Mutations in a minibinder against a bacterial NIPSNAP domain-containing protein

The target was a bacterial NIPSNAP domain-containing protein: MSIVELRQYTLRPGARETLIGLFEREFVVGQHAVGITVGGRFRDLDDPDRFVWLRAFPDMAHRRRALEAFYTGPVWRKYRDAANATMVDSDDVLLLRGPCFDAEPGTREVVATICRPSDAAAFDAYAARHLRSGHALHRTEHAANDYPLLPVRTGQDVRVWFGPAEPPPWPIQRLRLEPVTT

The starting binder was: MYAMEIDIEDFLRAKRRGDAERMLKLQARKLAGMHRYLAKLYEELVEALESGEASDEEINRIAWFIINHIESIEHRSRFFEEVVEEYRRSRGLA

Co-folded model of the target and the binder:
Amino acid sequence: MSIVELRQYTLRPGARETLIGLFEREFVVGQHAVGITVGGRFRDLDDPDRFVWLRAFPDMAHRRRALEAFYTGPVWRKYRDAANATMVDSDDVLLLRGPCFDAEPGTREVVATICRPSDAAAFDAYAARHLRSGHALHRTEHAANDYPLLPVRTGQDVRVWFGPAEPPPWPIQRLRLEPVTT
Amino acid sequence: MYAMEIDIEDFLRAKRRGDAERMLKLQARKLAGMHRYLAKLYEELVEALESGEASDEEINRIAWFIINHIESIEHRSRFFEEVVEEYRRSRGLA
Repeated sequence: MSIVELRQYTLRPGARETLIGLFEREFVVGQHAVGITVGGRFRDLDDPDRFVWLRAFPDMAHRRRALEAFYTGPVWRKYRDAANATMVDSDDVLLLRGPCFDAEPGTREVVATICRPSDAAAFDAYAARHLRSGHALHRTEHAANDYPLLPVRTGQDVRVWFGPAEPPPWPIQRLRLEPVTT
Repeated sequence: MYAMEIDIEDFLRAKRRGDAERMLKLQARKLAGMHRYLAKLYEELVEALESGEASDEEINRIAWFIINHIESIEHRSRFFEEVVEEYRRSRGLA
């Protein structure tokens, strides 16, 4: 089990492919070099200005060190102006515990479900009935964010999974996602 | 609307130098940008509702963006409070 960030960027109109190109060329490798596992990268199919991606860390302490290493390291220093020029907002981040999800090769669409259950035990019963290992279920990591320069959404207890399932009885946000690599 | 991002290196450099005023300025600037974006999202929601043409799915999508952005502001605001406290200590203020 690892620490995972589900990150949702809002970009300037027309800038999404510029960010994706830069990200795939430089930031995937650059993050791997400091011990970050980069998971799936996706276009939002319902909003042409949004980019959704995951990264994973072994635990919270590794996360703090790896984030500092990346954002003070040579890749970020070289490309930060280009990356920041594409951004409207990069603060929509869920801090989770679960697997580092990426879609199977050849996948054209995956749906991410972000669920806010009112009762953890009731959710576990729902999950046992309706979710499989292939859904890559995540839950909120409740540890304090020890790298506060990068915010995370707080105050909620969420569950996140990928792929179709029986609708749960709690509020959900759905993201329709296209992998940037097919 | 470039400056919703803090350059993390700039903040870390200010912290290493003990420059509490610059730390405070960088955080305040970021939060000001986040609040401006929140205001824009509320305006988009109202426009969508008043048009009579937005689908329930579009309304729900905007509402979720607002909820999520408020949560991010809450987290960054807690960090801002820590930076304010550091500034007060550096200046001998109550």

All structures and binding outcomes here were computed from models of the complex, and none was measured.

1. D7Q+N68R+E71Y+H75L was strongly disfavored by the calculation, so the starting design remained the parent sequence, the best so far. Binder N68 had hydrogen-bonded to target R153 and Q173. Arginine paired with target D92 but sat near the like charges of R50 and R153. The other mutations removed salt bridges to target R80, R116 and R153 and a hydrogen bond to N145, and the binder shifted. No single mutation could be blamed.

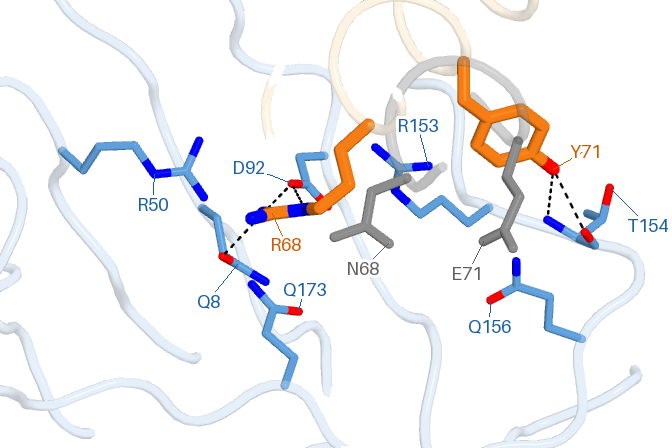
N68R and E71Y, with old side chains gray, new ones orange and target residues, including R50, D92 and R153, blue. Here and below, any dashes link polar atoms that lie close in one sampled model; the discussion ignores those that don't recur across predictions.

2. H69K left predicted affinity essentially unchanged. The histidine, on helix 3, had only grazed target D89, whereas lysine formed a salt bridge with it. The cost of taking both charges out of water may have offset their attraction. The mutation was not kept.

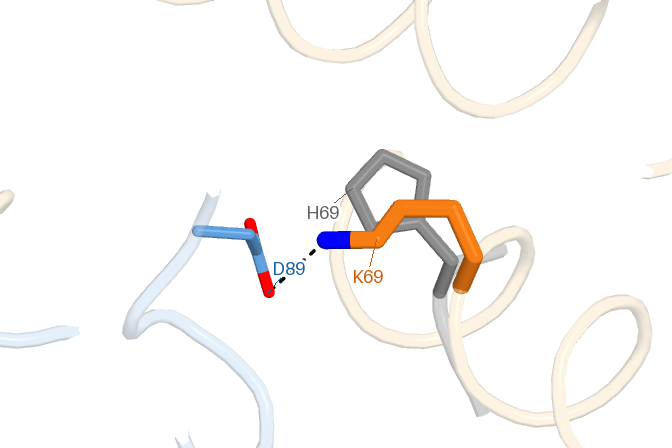
H69K beside target D89.

3. N68E was predicted to diminish binding sharply and was dropped. The hydrogen bonds to target R153 and Q173 disappeared, and the new carboxylate lay near target D92. One helical turn away, binder W64 lost its hold on target I172 and Q173. Charge repulsion probably unsettled this stretch of helix 3.

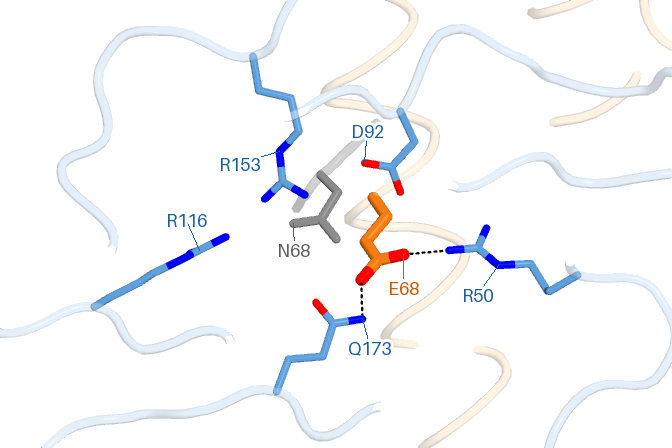
N68E among target D92, R153 and Q173.

4. With I8F+R61D+W64Y+N68S, predicted affinity fell steeply, and the parent sequence stood. Binder I8 had rested against target Y71, L149 and L150, while binder R61, W64 and N68 had engaged a surface including target D46, I172 and R153. The variant could not be placed reliably, so its contacts offered no explanation.

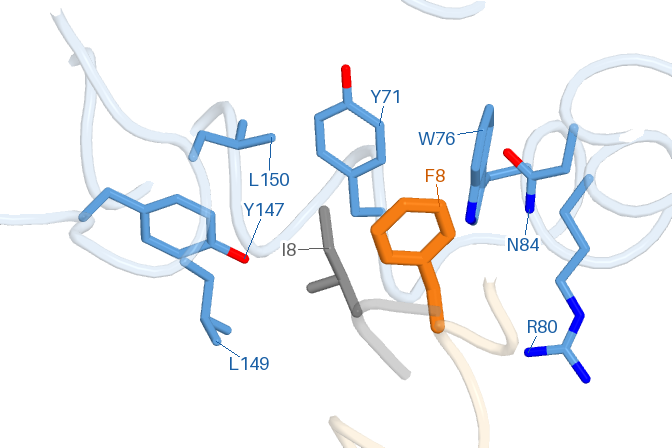
I8F near target Y71, L149 and L150, with the variant laid onto the parent's pose.

5. E5L was predicted to be harmless but no improvement, and was not adopted. In the binder's N-terminal loop, leucine kept the glutamate's packing against target N84 and M87. It gave up a hydrogen bond to target S90 but removed a negative charge near D91, effects that may have cancelled.

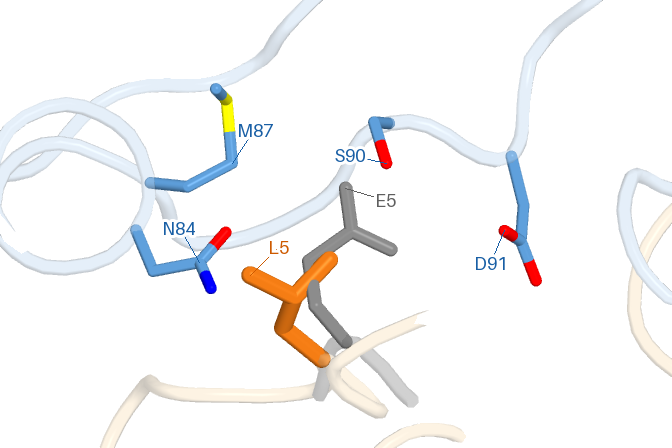
E5L with target N84, M87, S90 and D91.

6. D10W was predicted to destabilize the complex severely and was discarded. The aspartate, on helix 1, had only brushed target R80. Tryptophan found no lasting partner, and the binder docked differently. So slight a lost contact did not explain so large an effect.

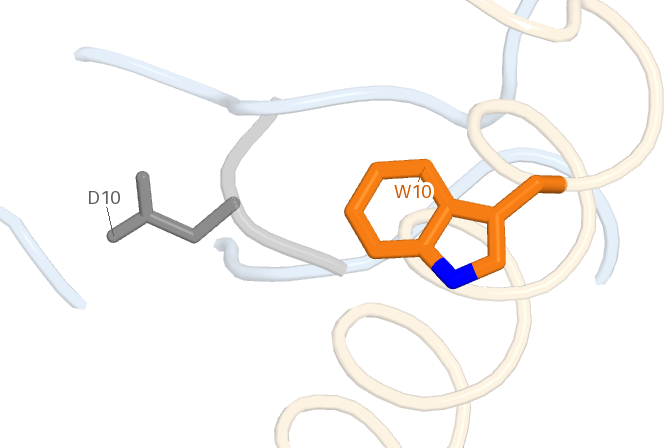
D10W, with the old binder laid onto the new pose and no target residue close enough to draw.

7. L12V+Q27E+Y37N+E71N lowered predicted affinity greatly and was not retained. Binder residue 12 moved from target L149 to T72, and binder E27 made no stable contact. Y37N traded ring packing on target V88 and D89 for a hydrogen bond to the V88 backbone, while E71N gave up salt bridges to target R116 and R153. The binder shifted, perhaps because several supports weakened together.

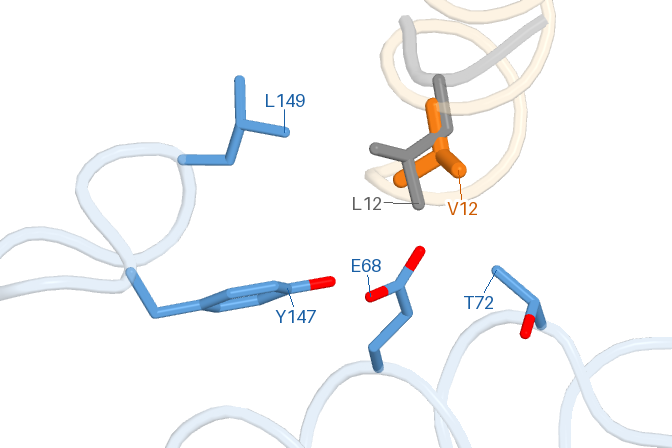
L12V near target T72 and L149.

8. R76F was predicted to boost binding, and this variant became the parent sequence. The arginine, on helix 3, had paired with target D91, hydrogen-bonded to the L149 backbone and leaned on P151. Phenylalanine gave up the polar interactions and lay against target L149 and P151, while binder N68 gained a hydrogen bond to target D92. Arginine was probably a poor fit here despite its salt bridge.

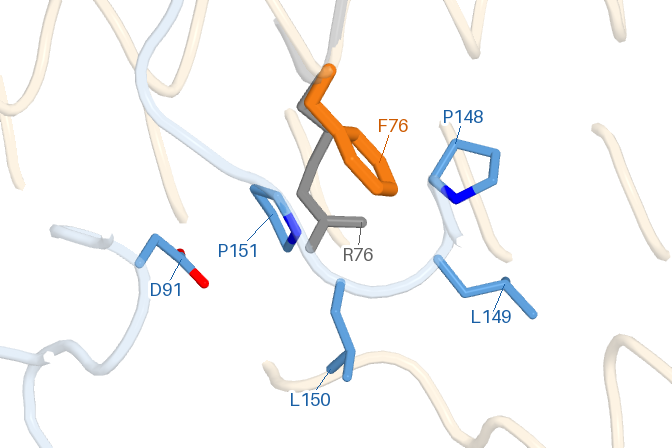
R76F with target D91, L149 and P151.

9. A3V+W64N+I67L+E71V was predicted to be very harmful and was set aside. Binder positions 3 and 67 had been marginal to the interface. W64N, however, removed a broad ring contact with target R116 and P171 through Q173, and E71V kept only packing against target R153, losing its salt bridges and hydrogen bond. These were the likelier causes, though neither was tested alone.

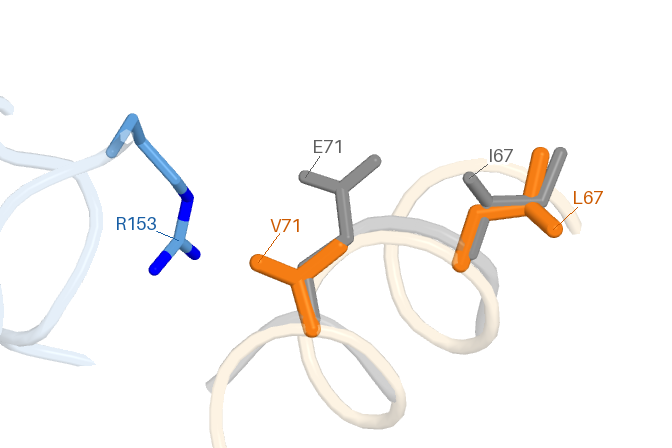
E71V and I67L near target R153, with the old binder laid onto the new pose.

10. F76E made little difference to predicted binding, so phenylalanine stayed. Glutamate still touched target P151 but no longer L149, and binder M4 and E9 picked up packing elsewhere. That such different side chains fared alike suggested the earlier gain came more from removing arginine than from adding a ring.

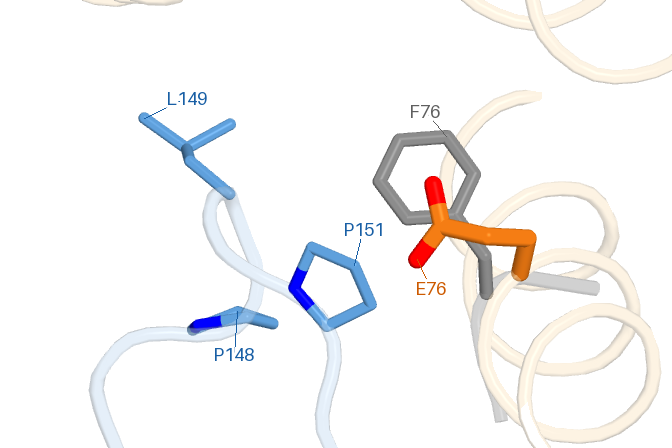
F76E beside target P148, L149 and P151.

11. K30R was heavily disfavored by the calculation, and lysine was retained on helix 2. Both residues formed a salt bridge with target D91, but arginine also hydrogen-bonded to the target L149 backbone, as binder R76 once had. Contacts near the binder's N-terminus rearranged too. This site may accommodate a guanidinium group poorly, although the contacts alone did not account for the penalty.

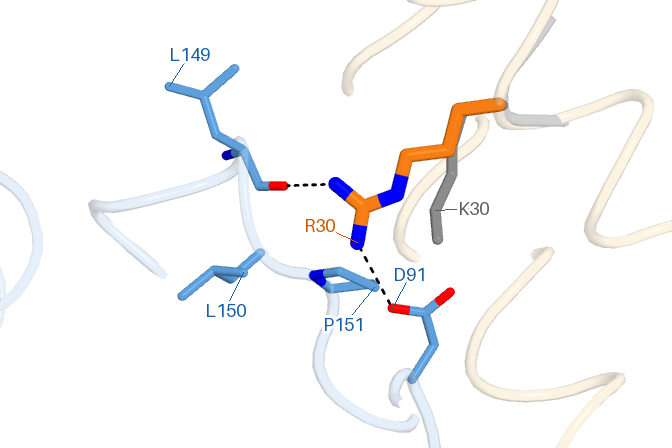
K30R with target D91 and L149.

12. E5D+R61K+F65R+E71Q was neutral in the calculation and was not carried forward. Binder D5 kept the hydrogen bond to target S90, and binder K61 largely withdrew from target D46. Binder R65 paired with target D47 but lay against the positive R50. Binder Q71 preserved packing on target R153 and Q156 without the glutamate's salt bridges, suggesting that these were dispensable.

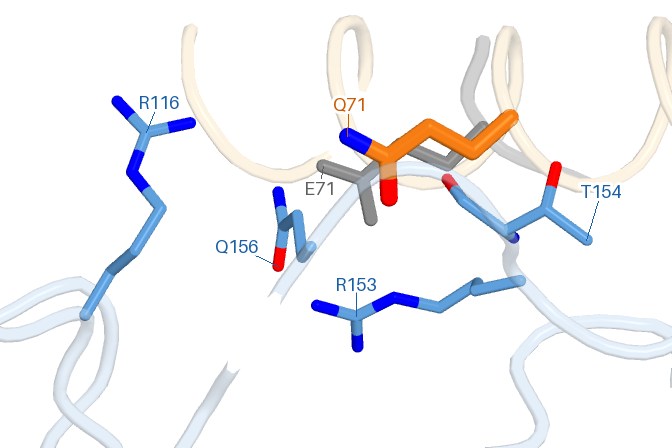
E71Q among target R116, R153 and Q156.

13. For Y2M+I6L+I8F+Y37N, predicted affinity fell a long way, leaving the parent sequence in place. Binder F8 contacted the same hydrophobic patch as isoleucine had, but binder positions 2 and 6 loosened from target V88 and L149, respectively. Y37N lost a hydrogen bond to target T10 along with packing on V88 and D89. The combined loss of packing plausibly contributed.

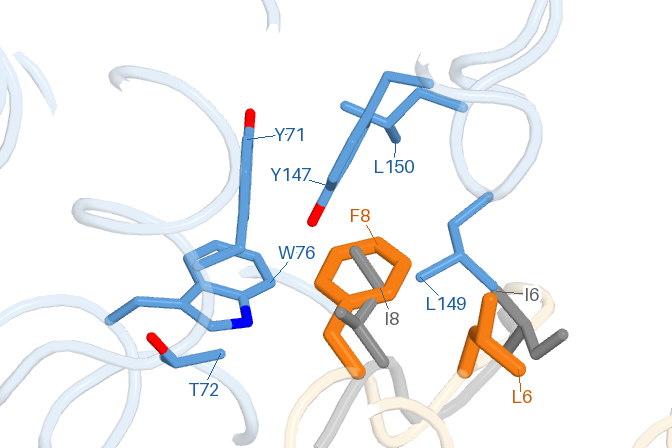
I8F and I6L near target Y71, L149 and L150.

14. E5Q+F65K+E71Q+H75N was predicted to stabilize the complex and became the parent sequence. Binder Q5 left the vicinity of the acidic target D91 for Y71, W76 and L150, and binder A3 gained a backbone-to-backbone hydrogen bond with target S90. Binder K65 paired with target D47 while still resting on R50, and binder Q71 hydrogen-bonded to target R153. Binder N75 kept the histidine's hydrogen bond to target N145 and added another to the V152 backbone. Since variant 12 had made similar changes at 65 and 71 without benefit, E5Q and H75N were plausible contributors, but neither was isolated.

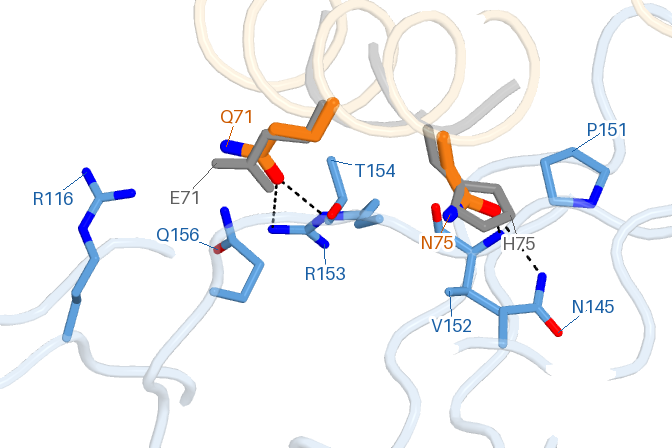
H75N and E71Q with target N145, V152, R153 and T154.

15. F11W neither raised nor lowered predicted affinity appreciably and was not kept. Either ring lay against target L149, and with tryptophan the neighboring binder L12 lost its own contact there. The extra bulk on helix 1 apparently added nothing useful.

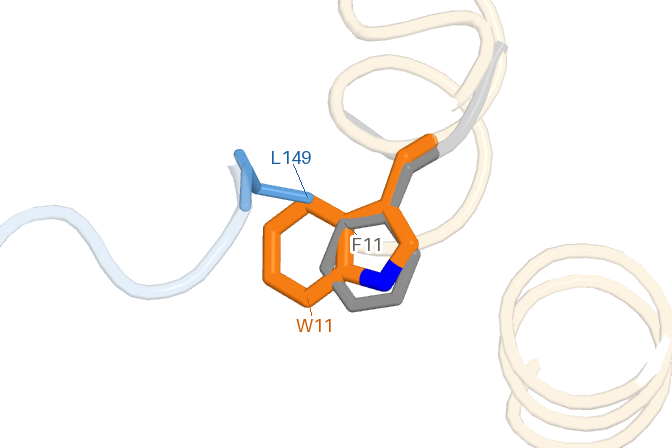
F11W beside target L149.

16. K65Y was predicted to be harmless, without any clear gain, so lysine remained. Tyrosine replaced the salt bridge to target D47 with a hydrogen bond and still lay against R50. A positive charge therefore seemed optional at this position.

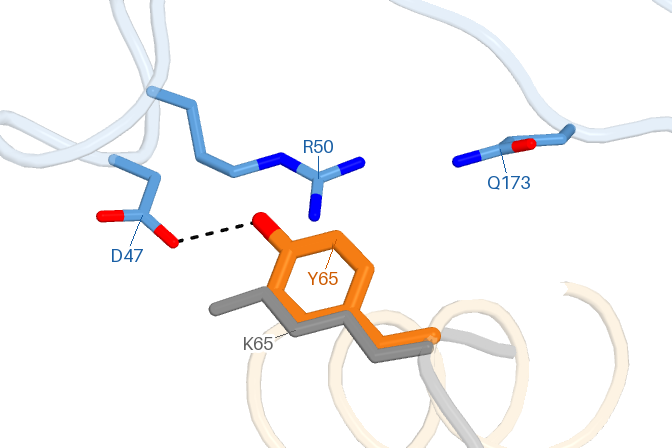
K65Y with target D47, R50 and Q173.

17. D7K+E9Q+Y37D+F79M was predicted to diminish binding greatly and was rejected. Binder D7 and E9 had formed salt bridges with target R80 and R77, and the rings of binder Y37 and F79 had covered target V88 and D89, and P148 and L149, respectively. Losing complementary charges and aromatic packing may have been costly, but no dependable model of the complex emerged to show how.

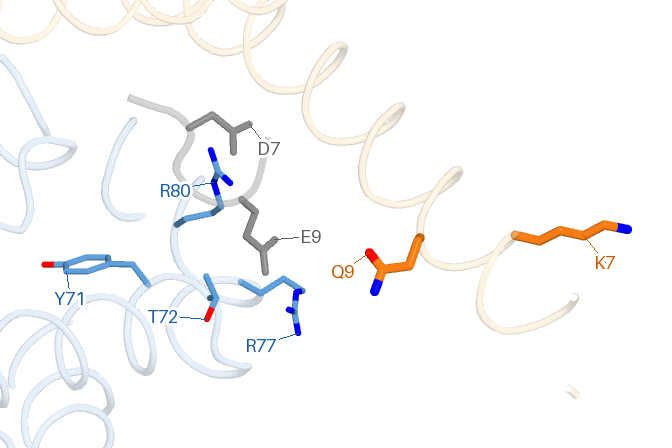
E9Q and D7K near target R77 and R80, with the variant laid onto the parent's pose.

The best design was variant 14, which carried E5Q+F65K+E71Q+H75N+R76F and was strongly favored by the calculation over the start: MYAMQIDIEDFLRAKRRGDAERMLKLQARKLAGMHRYLAKLYEELVEALESGEASDEEINRIAWKIINHIQSIENFSRFFEEVVEEYRRSRGLA

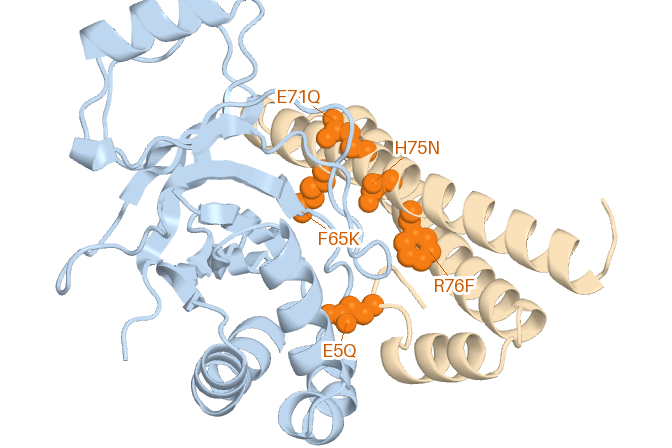
The final complex, with the target pale blue, the binder pale orange and side chains that differ from the start as orange spheres.

Overall, the predictions favored a binder that surrounded target L149 with hydrophobic side chains, here I6, I8, F11, L12, F76 and F79, although position 76 also accepted glutamate. Along helix 3 they favored neutral amides at 68, 71 and 75, hydrogen-bonding to target D92, N145, V152 and R153, with the most direct evidence for binder N68. Binder position 65 took either lysine or tyrosine to reach target D47, and position 5 was tolerant, with glutamine in the best design. That design also kept aromatic Y37 and W64, acidic D7 and E9 facing target arginines, and K30 opposite target D91; of these, only K30 was tested alone. The clearest things to avoid, according to the predictions, were an acid at binder position 68, arginine at 30 or 76, and tryptophan at 10.